Mutations in a helical minibinder modelled against a TF-B3 domain-containing protein

The starting design is a 94-residue minibinder with three helices. It rests its first two helices and the loop between them on its target, a TF-B3 domain-containing protein from Malvaceae, while the third helix makes no steady contact. All structures and outcomes here are computed, and no affinity has been measured.

Target sequence: MELCSKILKRTDVEVRLSFPTATMRKHFRLDQEGGKSVDFKVTDKYAKVWPFRLYTRNNGHPKPVLTKGWINFVKKNKLRVGDKVIFFVHENGDQLGIRVQRNIKLLGQEHWAEYM

Starting design: NEEEEEEKEAMVEEQLLSLHQLFQKVLKKNKKVDPRKFLREAKSNLYELLEQSGLDSEKLKKLAKKILRELAKLAKEMEKKNGGGEEDEEEENQ

Folding the sequences together gives this model.
């Protein structure tokens, strides 16, 4: 089950990942009092585990961010602006997965190739 | 270490094979594609992936060349299959 996806912008590659919707915030029940953070792990296509920290901003901003672990993931896997990142829940329950697709242009059309 | 390099090589190998499948799908959906343009762009995408990997791997270079040969063969086969019936009039009849 897909939770969310985002096409990476420059700040997502250089600083932190912000999500386009509050879906991740609701999944981790970060709607409760205060600015909160949750540490969680995702598995990629190659079964490697990546730790992340999801953080809710103090000003009530609806879009949470990944701050810890995200830039390491970007650097280690050479992600770039325009890549699509997909977070989902594995069929067996509470395990989270991540996939990355890369946009390629071929014959004047755009296609999403599986990258990781 | 050597295990990390082998893991990275296997990952890039899978990425090349993913591109191969995507390129085959594109070619089969676009029956009137210019095969020279298609192969030139496919080559560019495959070699960009190799360059960004940072690996100096003869195995991956050989795989990329093999993929390009197979795509060229498929493009030739698709031209015969898709264009043979209506384009038999080579000399501009009428």
């Amino acid at each position: 089950m897909e939770l969310c996806s985002k096409i990476l912008k420059r700040t997502d590659v250089e600083v932190r990942l912000s999500f386009p919707t509050a879906t991740m915030r609701k999944h981790f029940r970060l709607d409760q009092e205060g600015g909160k953070s949750v540490d969680f792990k995702v598995t990629d296509k190659y079964a490697k585990v990546w730790p992340f920290r999801l953080y809710t901003r103090n000003n009530g901003h609806p879009k949470p961010v990944l701050t810890k672990g995200w830039i390491n993931f970007v650097k280690k896997n050479k992600l770039r602006v325009g890549d699509k990142v997909i977070f989902f829940v594995h069929e067996n329950g509470d395990q989270l997965g991540i996939r990355v697709q890369r946009n390629i242009k071929l014959l004047g059309q755009e296609h999403w190739a599986e990258y990781m | 270490n050597e295990e990390e390099e082998e893991e990275k090589e296997a990952m890039v190998e899978e990425q090349l094979l993913s591109l191969h499948q995507l390129f085959q799908k594109v070619l089969k959906k676009n029956k009137k594609v210019d095969p020279r343009k298609f192969l030139r762009e496919a080559k560019s995408n495959l070699y960009e992936l190799l360059e960004q990997s940072g690996l100096d791997s003869e195995k991956l270079k050989k795989l990329a060349k093999k993929i390009l040969r197979e795509l060229a063969k498929l493009a030739k086969e698709m031209e015969k299959k898709n264009g043979g019936g209506e384009e038999d009039e080579e000399e501009e009849n009428q």

On the binder's first helix, Met11 and Glu14 lie against target Tyr46, and Gln15 rests on target Tyr115 and hydrogen-bonds to its backbone. Further along, Leu22, Phe23 and Val26 cover a largely nonpolar strand surface formed by target Ile104, Leu106, His111 and Ala113. Binder Val33, Lys37 and Phe38 gather around target Leu107, whose backbone bonds to binder Glu41. Also on the second helix, Glu48 forms a salt bridge with target Arg80, and Gln52 hydrogen-bonds to target Arg80 and Arg102. Every mutation below is in the binder and is made on the best design so far.

Round 1 puts arginine in place of Gln15, glutamate in place of both Gln21 and Gln52, and valine in place of Ala75. At first pass, the set seems neutral for predicted binding and is not kept. Arg15 holds target Tyr115 as glutamine did. Glu52 trades its hydrogen bonds to the target arginines for a salt bridge with Arg102 and a backbone hydrogen bond with target Lys78. Positions 21 and 75 stay clear of the target.

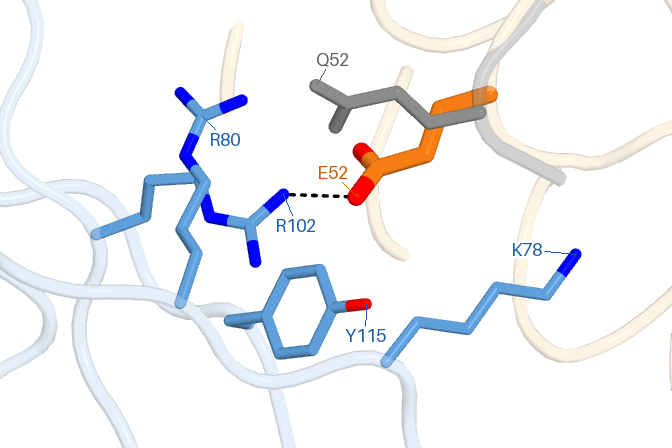
Glutamate in place of Gln52 near target Lys78, Arg80, Arg102 and Tyr115, with the old side chain gray, the new one orange and target residues blue. Each close-up shows one of several predicted models, with close polar atoms joined by dashes; a bond that most other predictions lack is treated as absent in the text.

Round 2 tries tyrosine in place of Asn45. Should the binder carry it, affinity is predicted to rise, and this becomes the best design so far. Asparagine only grazed the target strand from Ile104 to Leu106, whereas tyrosine lies against both of those side chains and hydrogen-bonds to the backbone of Lys105 between them. A large ring with a polar tip probably suits a strand offering both nonpolar surface and exposed backbone. Some neighboring contacts are lost, while binder Gln52 shifts from target Arg80 toward Lys78 and Tyr115.

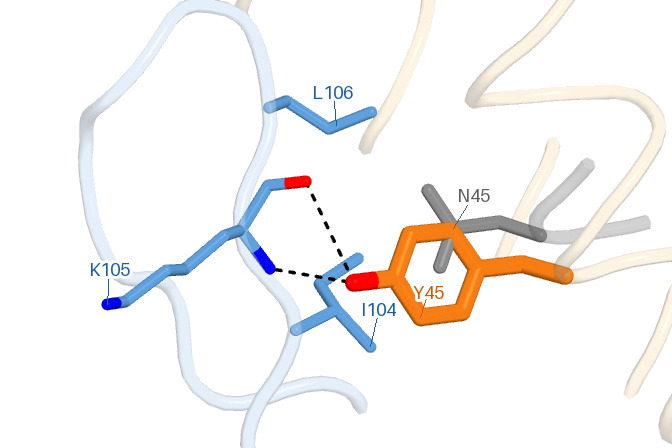
Tyrosine in place of Asn45, beside target Ile104, Lys105 and Leu106.

In round 3, when isoleucine is put in place of Leu19, predicted binding weakens sharply, so leucine stays. Both side chains only brush target Ile104 and Ala113. Binder Tyr45 loses target Leu106 and binder Phe38 regains it, but these small shifts do not explain so large a drop.

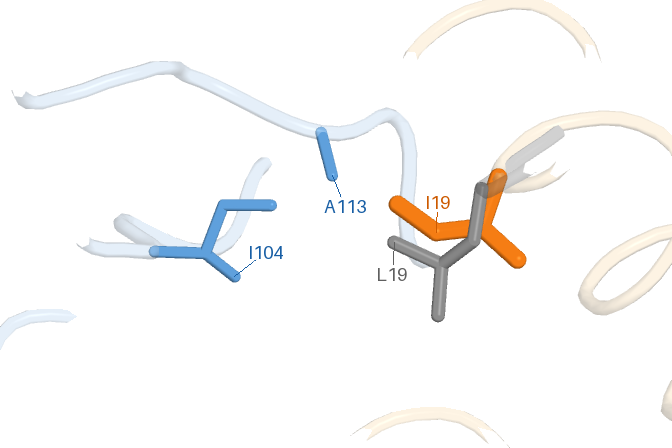
Isoleucine in place of Leu19, with target Ile104 and Ala113.

Round 4 combines methionine in place of Leu19, tryptophan in place of Phe38, aspartate in place of Glu41 and leucine in place of Glu48. The model indicates severely impaired binding, with no reliable placement on the target, and the set is dropped. Tryptophan might crowd target Leu107, the shorter aspartate might miss its backbone, and leucine cannot form the salt bridge with target Arg80. No single cause can be identified.

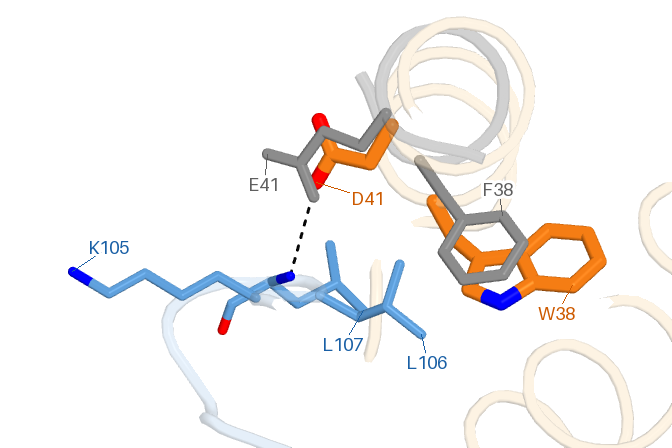
Aspartate in place of Glu41 and tryptophan in place of Phe38, near target Lys105, Leu106 and Leu107.

Round 5 tests asparagine in place of Gln15. This seems to hurt predicted binding and is not retained. The shorter amide keeps its hold on target Tyr115 and adds a hydrogen bond to target Tyr46. However, binder Gln52 loses its bond to Tyr115, and binder Lys8 comes near the like charge of target Lys78. The cost may lie in this resettling of the surrounding interface.

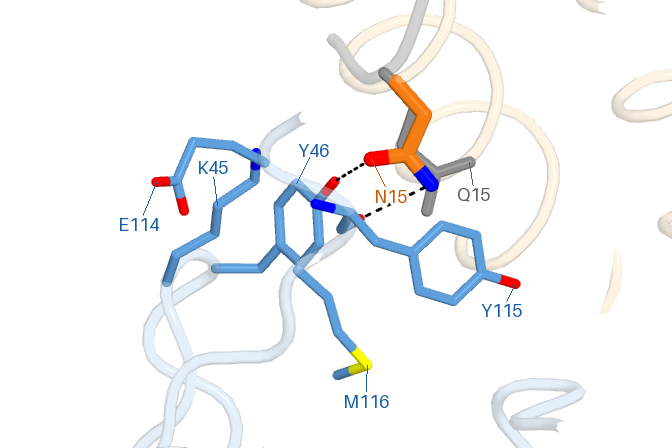
Asparagine in place of Gln15, among target Lys45, Tyr46, Glu114, Tyr115 and Met116.

Should the binder carry arginine in place of Leu22, as in round 6, its predicted affinity falls steeply, and the mutation is discarded. Leucine sat against target Ile104, His111 and Ala113, but the variant cannot be placed with confidence. A long, charged side chain is probably hard to bury on this largely nonpolar patch.

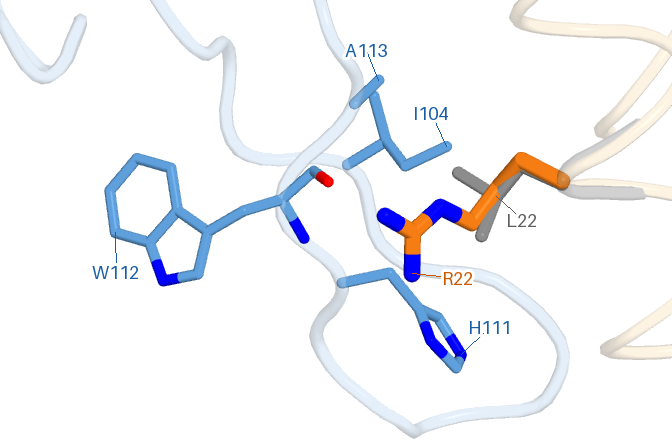
Arginine in place of Leu22, laid onto the earlier design's pose, with target Ile104, His111, Trp112 and Ala113.

In round 7, when aspartate is put in place of Tyr45, the modelled interaction weakens greatly, so tyrosine remains. Aspartate hardly reaches the target strand, giving up both the packing on Ile104 and Leu106 and the hydrogen bond to the Lys105 backbone. It probably lacks the size to cover this surface and brings a charge that suits it poorly.

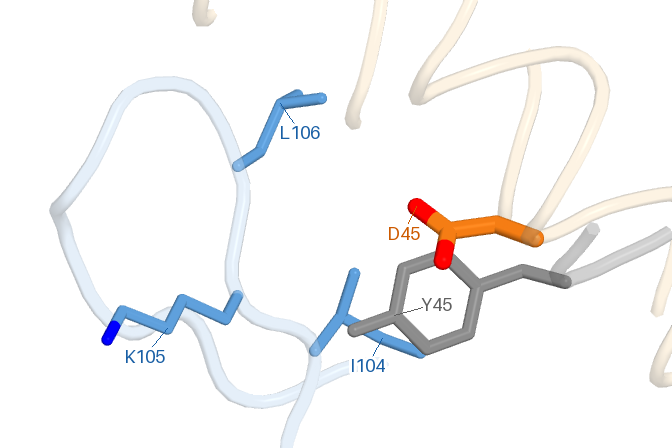
Aspartate in place of Tyr45, beside target Ile104, Lys105 and Leu106.

Round 8 introduces glutamine in place of both Glu14 and Glu48, alanine in place of Val26 and valine in place of Asn30. The model gives essentially unaltered binding, and the set is left behind. Gln14 still lies on target Tyr46, Val30 meets target Leu107 as asparagine did, and Gln48 replaces the salt bridge to target Arg80 with a hydrogen bond. Ala26 largely withdraws from target Leu106 and His111. In this combination, neither the charge at 48 nor the bulk at 26 appears essential.

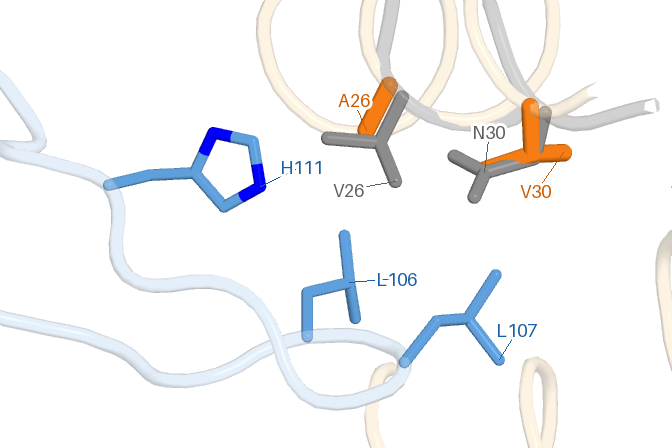
Alanine in place of Val26 and valine in place of Asn30, near target Leu106, Leu107 and His111.

Round 9 brings valine in place of Leu19, methionine in place of Leu22, phenylalanine in place of Asn30 and tyrosine in place of Val33. Together they seem to hurt predicted binding and are not adopted. Val19 remains a marginal contact, Met22 moves from target Ile104 to Leu106, Phe30 moves from target Leu107 to Gln109, and Tyr33 stays on Leu107. Binder Tyr45 loses target Leu106 and its bond to the Lys105 backbone, a plausible cost that cannot be traced to one mutation.

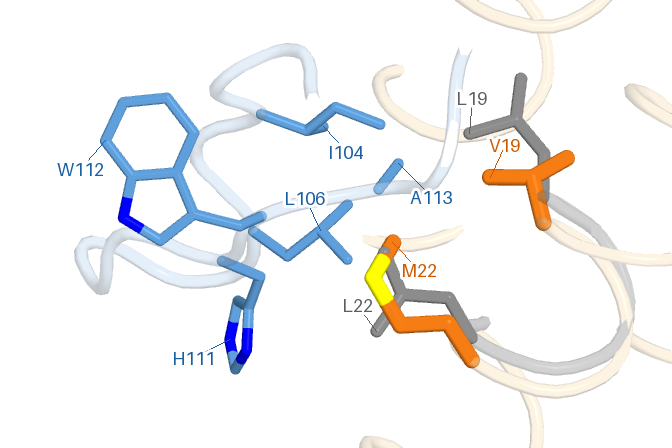
Methionine in place of Leu22 and valine in place of Leu19, with target Ile104, Leu106, His111, Trp112 and Ala113.

Should the binder carry glycine in place of Glu86, as in round 10, its affinity is expected to hold steady, and the mutation is not kept. The position lies late in the third helix, where neither residue engages the target.

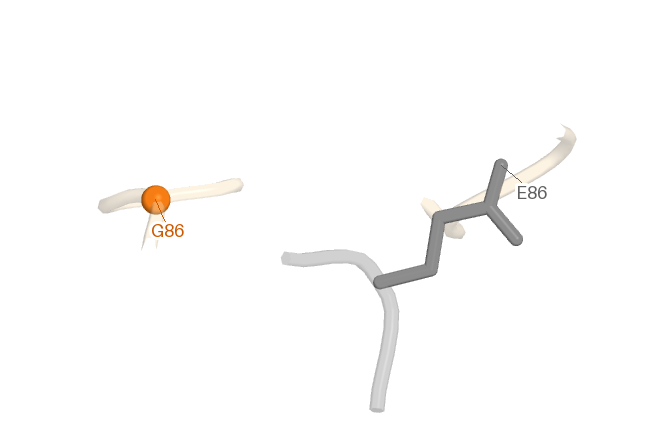
Glycine in place of Glu86, with the old binder laid onto the new pose and no target residue close enough to draw.

Round 11 places glycine instead of Gln15, tyrosine instead of Glu41, isoleucine instead of Glu48 and valine instead of Leu49. When these are applied, predicted binding weakens drastically, no dependable pose emerges, and the set is dropped. The original residues bonded to the target backbone at Tyr115 and Leu107, paired with target Arg80 and, in the case of Leu49, leaned on Tyr115. Removing so much polar anchoring at once may be the cause, though the individual effects are unknown.

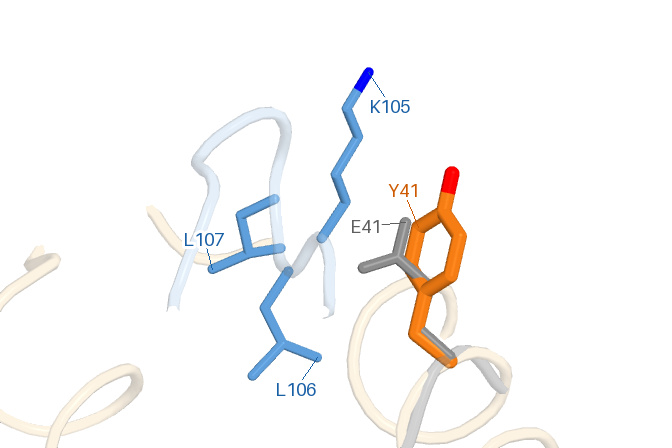
Tyrosine in place of Glu41, laid onto the earlier design's pose, with target Lys105, Leu106 and Leu107.

For arginine in place of Lys62, in round 12, the model indicates much the same binding, and lysine stays. The exchange preserves a positive charge on the third helix, and neither side chain has a lasting contact with the target.

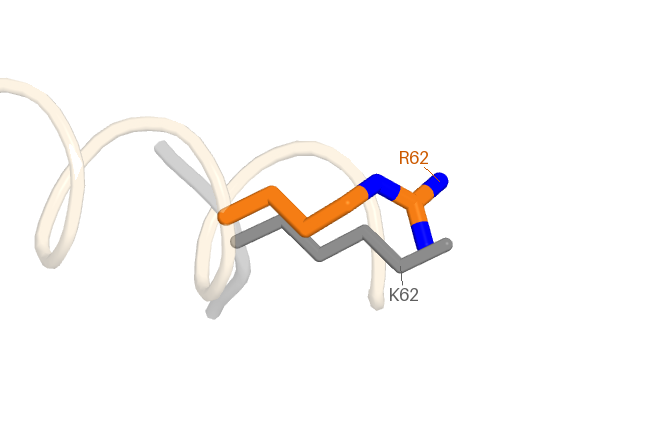
Arginine in place of Lys62, with no target residue near enough to show.

Round 13 joins threonine in place of Ala42, histidine in place of Tyr45, glutamate in place of Gln52 and serine in place of Gly85. The combination seems neutral for predicted binding and is not carried forward. His45 keeps target Ile104 and the bond to the Lys105 backbone but loses Leu106, which Thr42 now covers, perhaps in compensation. Glu52 forms salt bridges with target Arg80 and Arg102, and Ser85 is away from the interface.

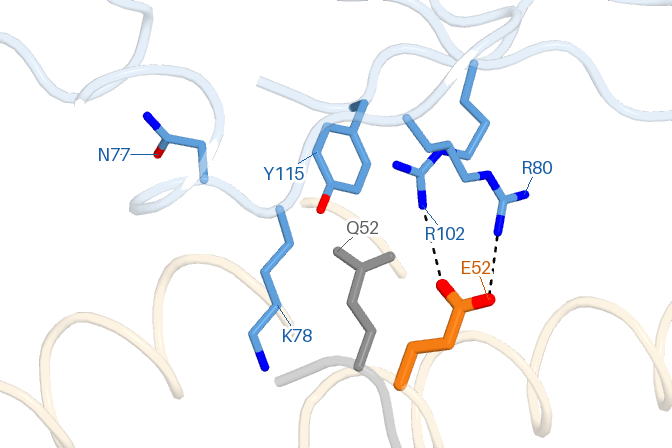
Glutamate in place of Gln52, among target Asn77, Lys78, Arg80, Arg102 and Tyr115.

Round 14 tries valine in place of Leu22. Should the binder carry it, computed affinity rises, and this becomes the best design so far. Valine meets the same target residues, Ile104, His111 and Ala113, while binder Leu19 and Phe23 now settle onto Ile104 and binder Ser18 onto target Glu114. The smaller nonpolar side chain probably lets the first helix sit closer to the strands.

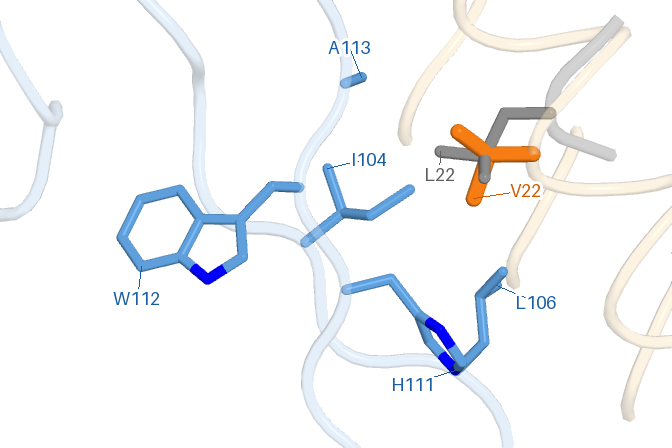
Valine in place of Leu22, with target Ile104, Leu106, His111, Trp112 and Ala113.

In round 15, when glutamate alone is put in place of Gln52, predicted binding weakens, so glutamine stays. Glutamate gains salt bridges with target Arg80 and Arg102 and a backbone bond with target Lys78, but gives up packing on Lys78 and the hydrogen bond to target Tyr115. The charge pairs may not repay those losses. In rounds 1 and 13, accompanying mutations or the different background may have masked such a cost.

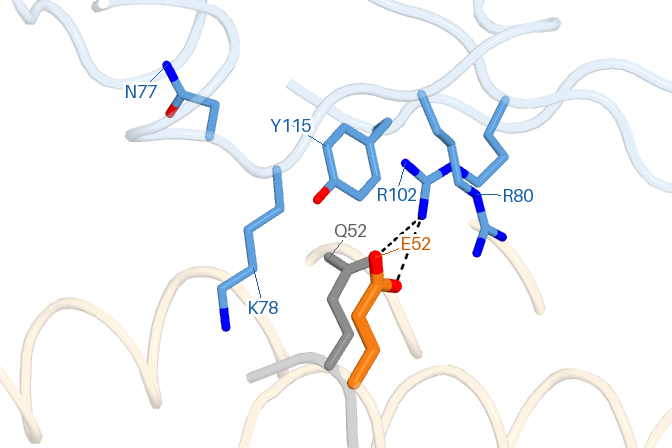
Glutamate in place of Gln52, near target Asn77, Lys78, Arg80, Arg102 and Tyr115.

For arginine in place of Asn30, in round 16, the model gives about the same binding, and the mutation is set aside. Asparagine has no steady contact in the best design so far, whereas arginine reaches from the loop to lie on target Leu107 and hydrogen-bond to target Gln109. Such contacts at the rim may be too exposed to add much.

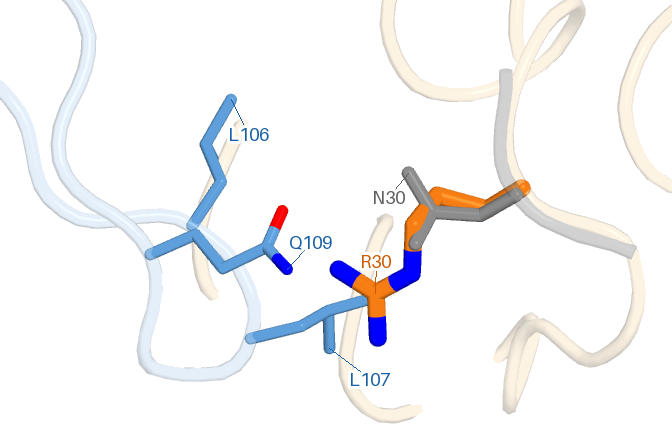
Arginine in place of Asn30, beside target Leu106, Leu107 and Gln109.

Round 17 tests arginine in place of Met11, which seems neutral for predicted binding and is not kept. Arginine still rests on target Tyr46, presumably through its long hydrocarbon stem. The backbone hydrogen bond between position 11 and that tyrosine disappears, as does binder Glu14's contact with it, at no evident cost.

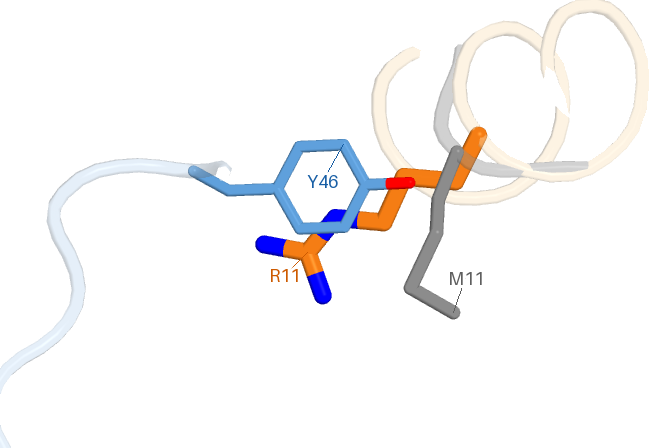
Arginine in place of Met11, with target Tyr46.

Round 18 combines arginine in place of Met11, tyrosine in place of Leu19, isoleucine in place of Glu87 and asparagine in place of Glu89. Should the binder carry these, its affinity is predicted to rise, and all four enter the best design so far. Tyr19 spans target Ile104 and Ala113, where leucine reached only Ile104, and binder Ser18 gains a hydrogen bond to the backbone of target Glu114. Since Arg11 was neutral alone and positions 87 and 89 make no steady contact, the broader ring is the likeliest contributor, although it is not tested separately.

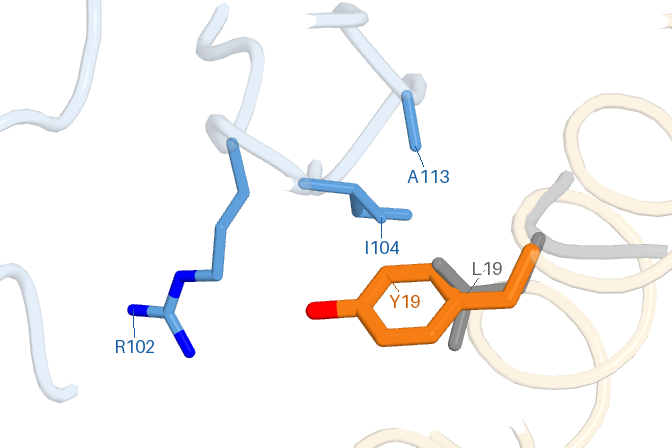
Tyrosine in place of Leu19, with target Arg102, Ile104 and Ala113.

Round 19 introduces glycine in place of Ser18, lysine in place of both Gln24 and Met78, and leucine in place of Tyr45. When these are applied, predicted binding stays about level, and the set is not adopted. Gly18 loses the bond to target Glu114, Leu45 retains only target Ile104, and the lysines stay off the interface. Binder Gln15 also loses its bond to target Tyr115, while binder Arg11 gains a salt bridge with target Asp44 but approaches target Lys48. The contacts do not clearly explain why the losses cost so little.

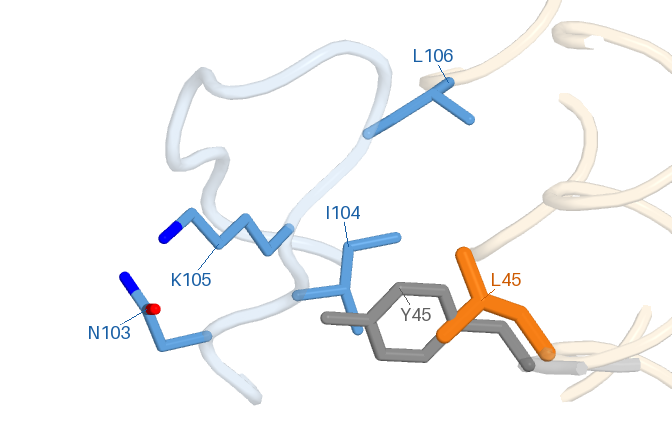
Leucine in place of Tyr45, beside target Asn103, Ile104, Lys105 and Leu106.

The best design overall is that of round 18, which differs from the start by Arg11, Tyr19, Val22, Tyr45, Ile87 and Asn89. Its modelled interface is confident, and its predicted binding is far better than that of the starting design.

Final design: NEEEEEEKEARVEEQLLSYHQVFQKVLKKNKKVDPRKFLREAKSYLYELLEQSGLDSEKLKKLAKKILRELAKLAKEMEKKNGGGEIDNEEENQ

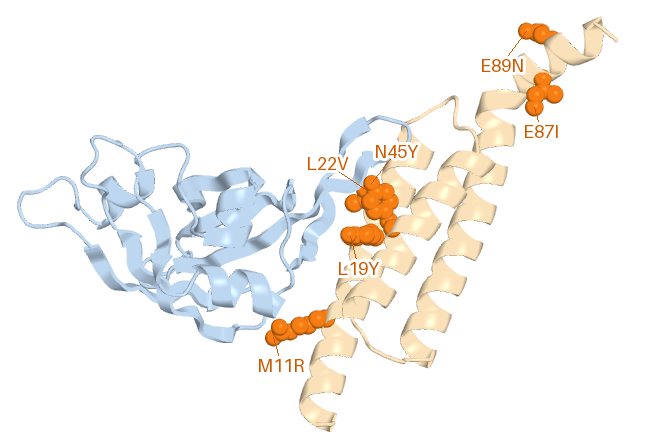
The whole final complex, with the target pale blue, the binder pale orange and the side chains that differ from the start as orange spheres.

The predictions favor a binder that closely covers target Ile104, Leu106, His111 and Ala113. Binder position 22 does best with a compact nonpolar side chain such as valine. Position 45 favors a large, uncharged one, with tyrosine both covering the strand and bonding to the target Lys105 backbone, though histidine and leucine are tolerated alongside other mutations. Tyrosine at 19 probably extends this cover, next to Phe23 and Val26. Around that core, the favored design keeps Val33, Lys37, Phe38 and Glu41 at target Leu107, Gln15 and Ser18 on the target backbone at Tyr115 and Glu114, a polar partner for target Arg80 at position 48, and a neutral glutamine at 52.

The predictions disfavor arginine at binder position 22, aspartate at 45, isoleucine at 19, asparagine at 15 and glutamate alone at 52, as well as the combinations that replace Glu41 and Glu48 together. Single mutations on the third helix or at the rim make little computed difference, and an added salt bridge or hydrogen bond does not in itself improve predicted binding.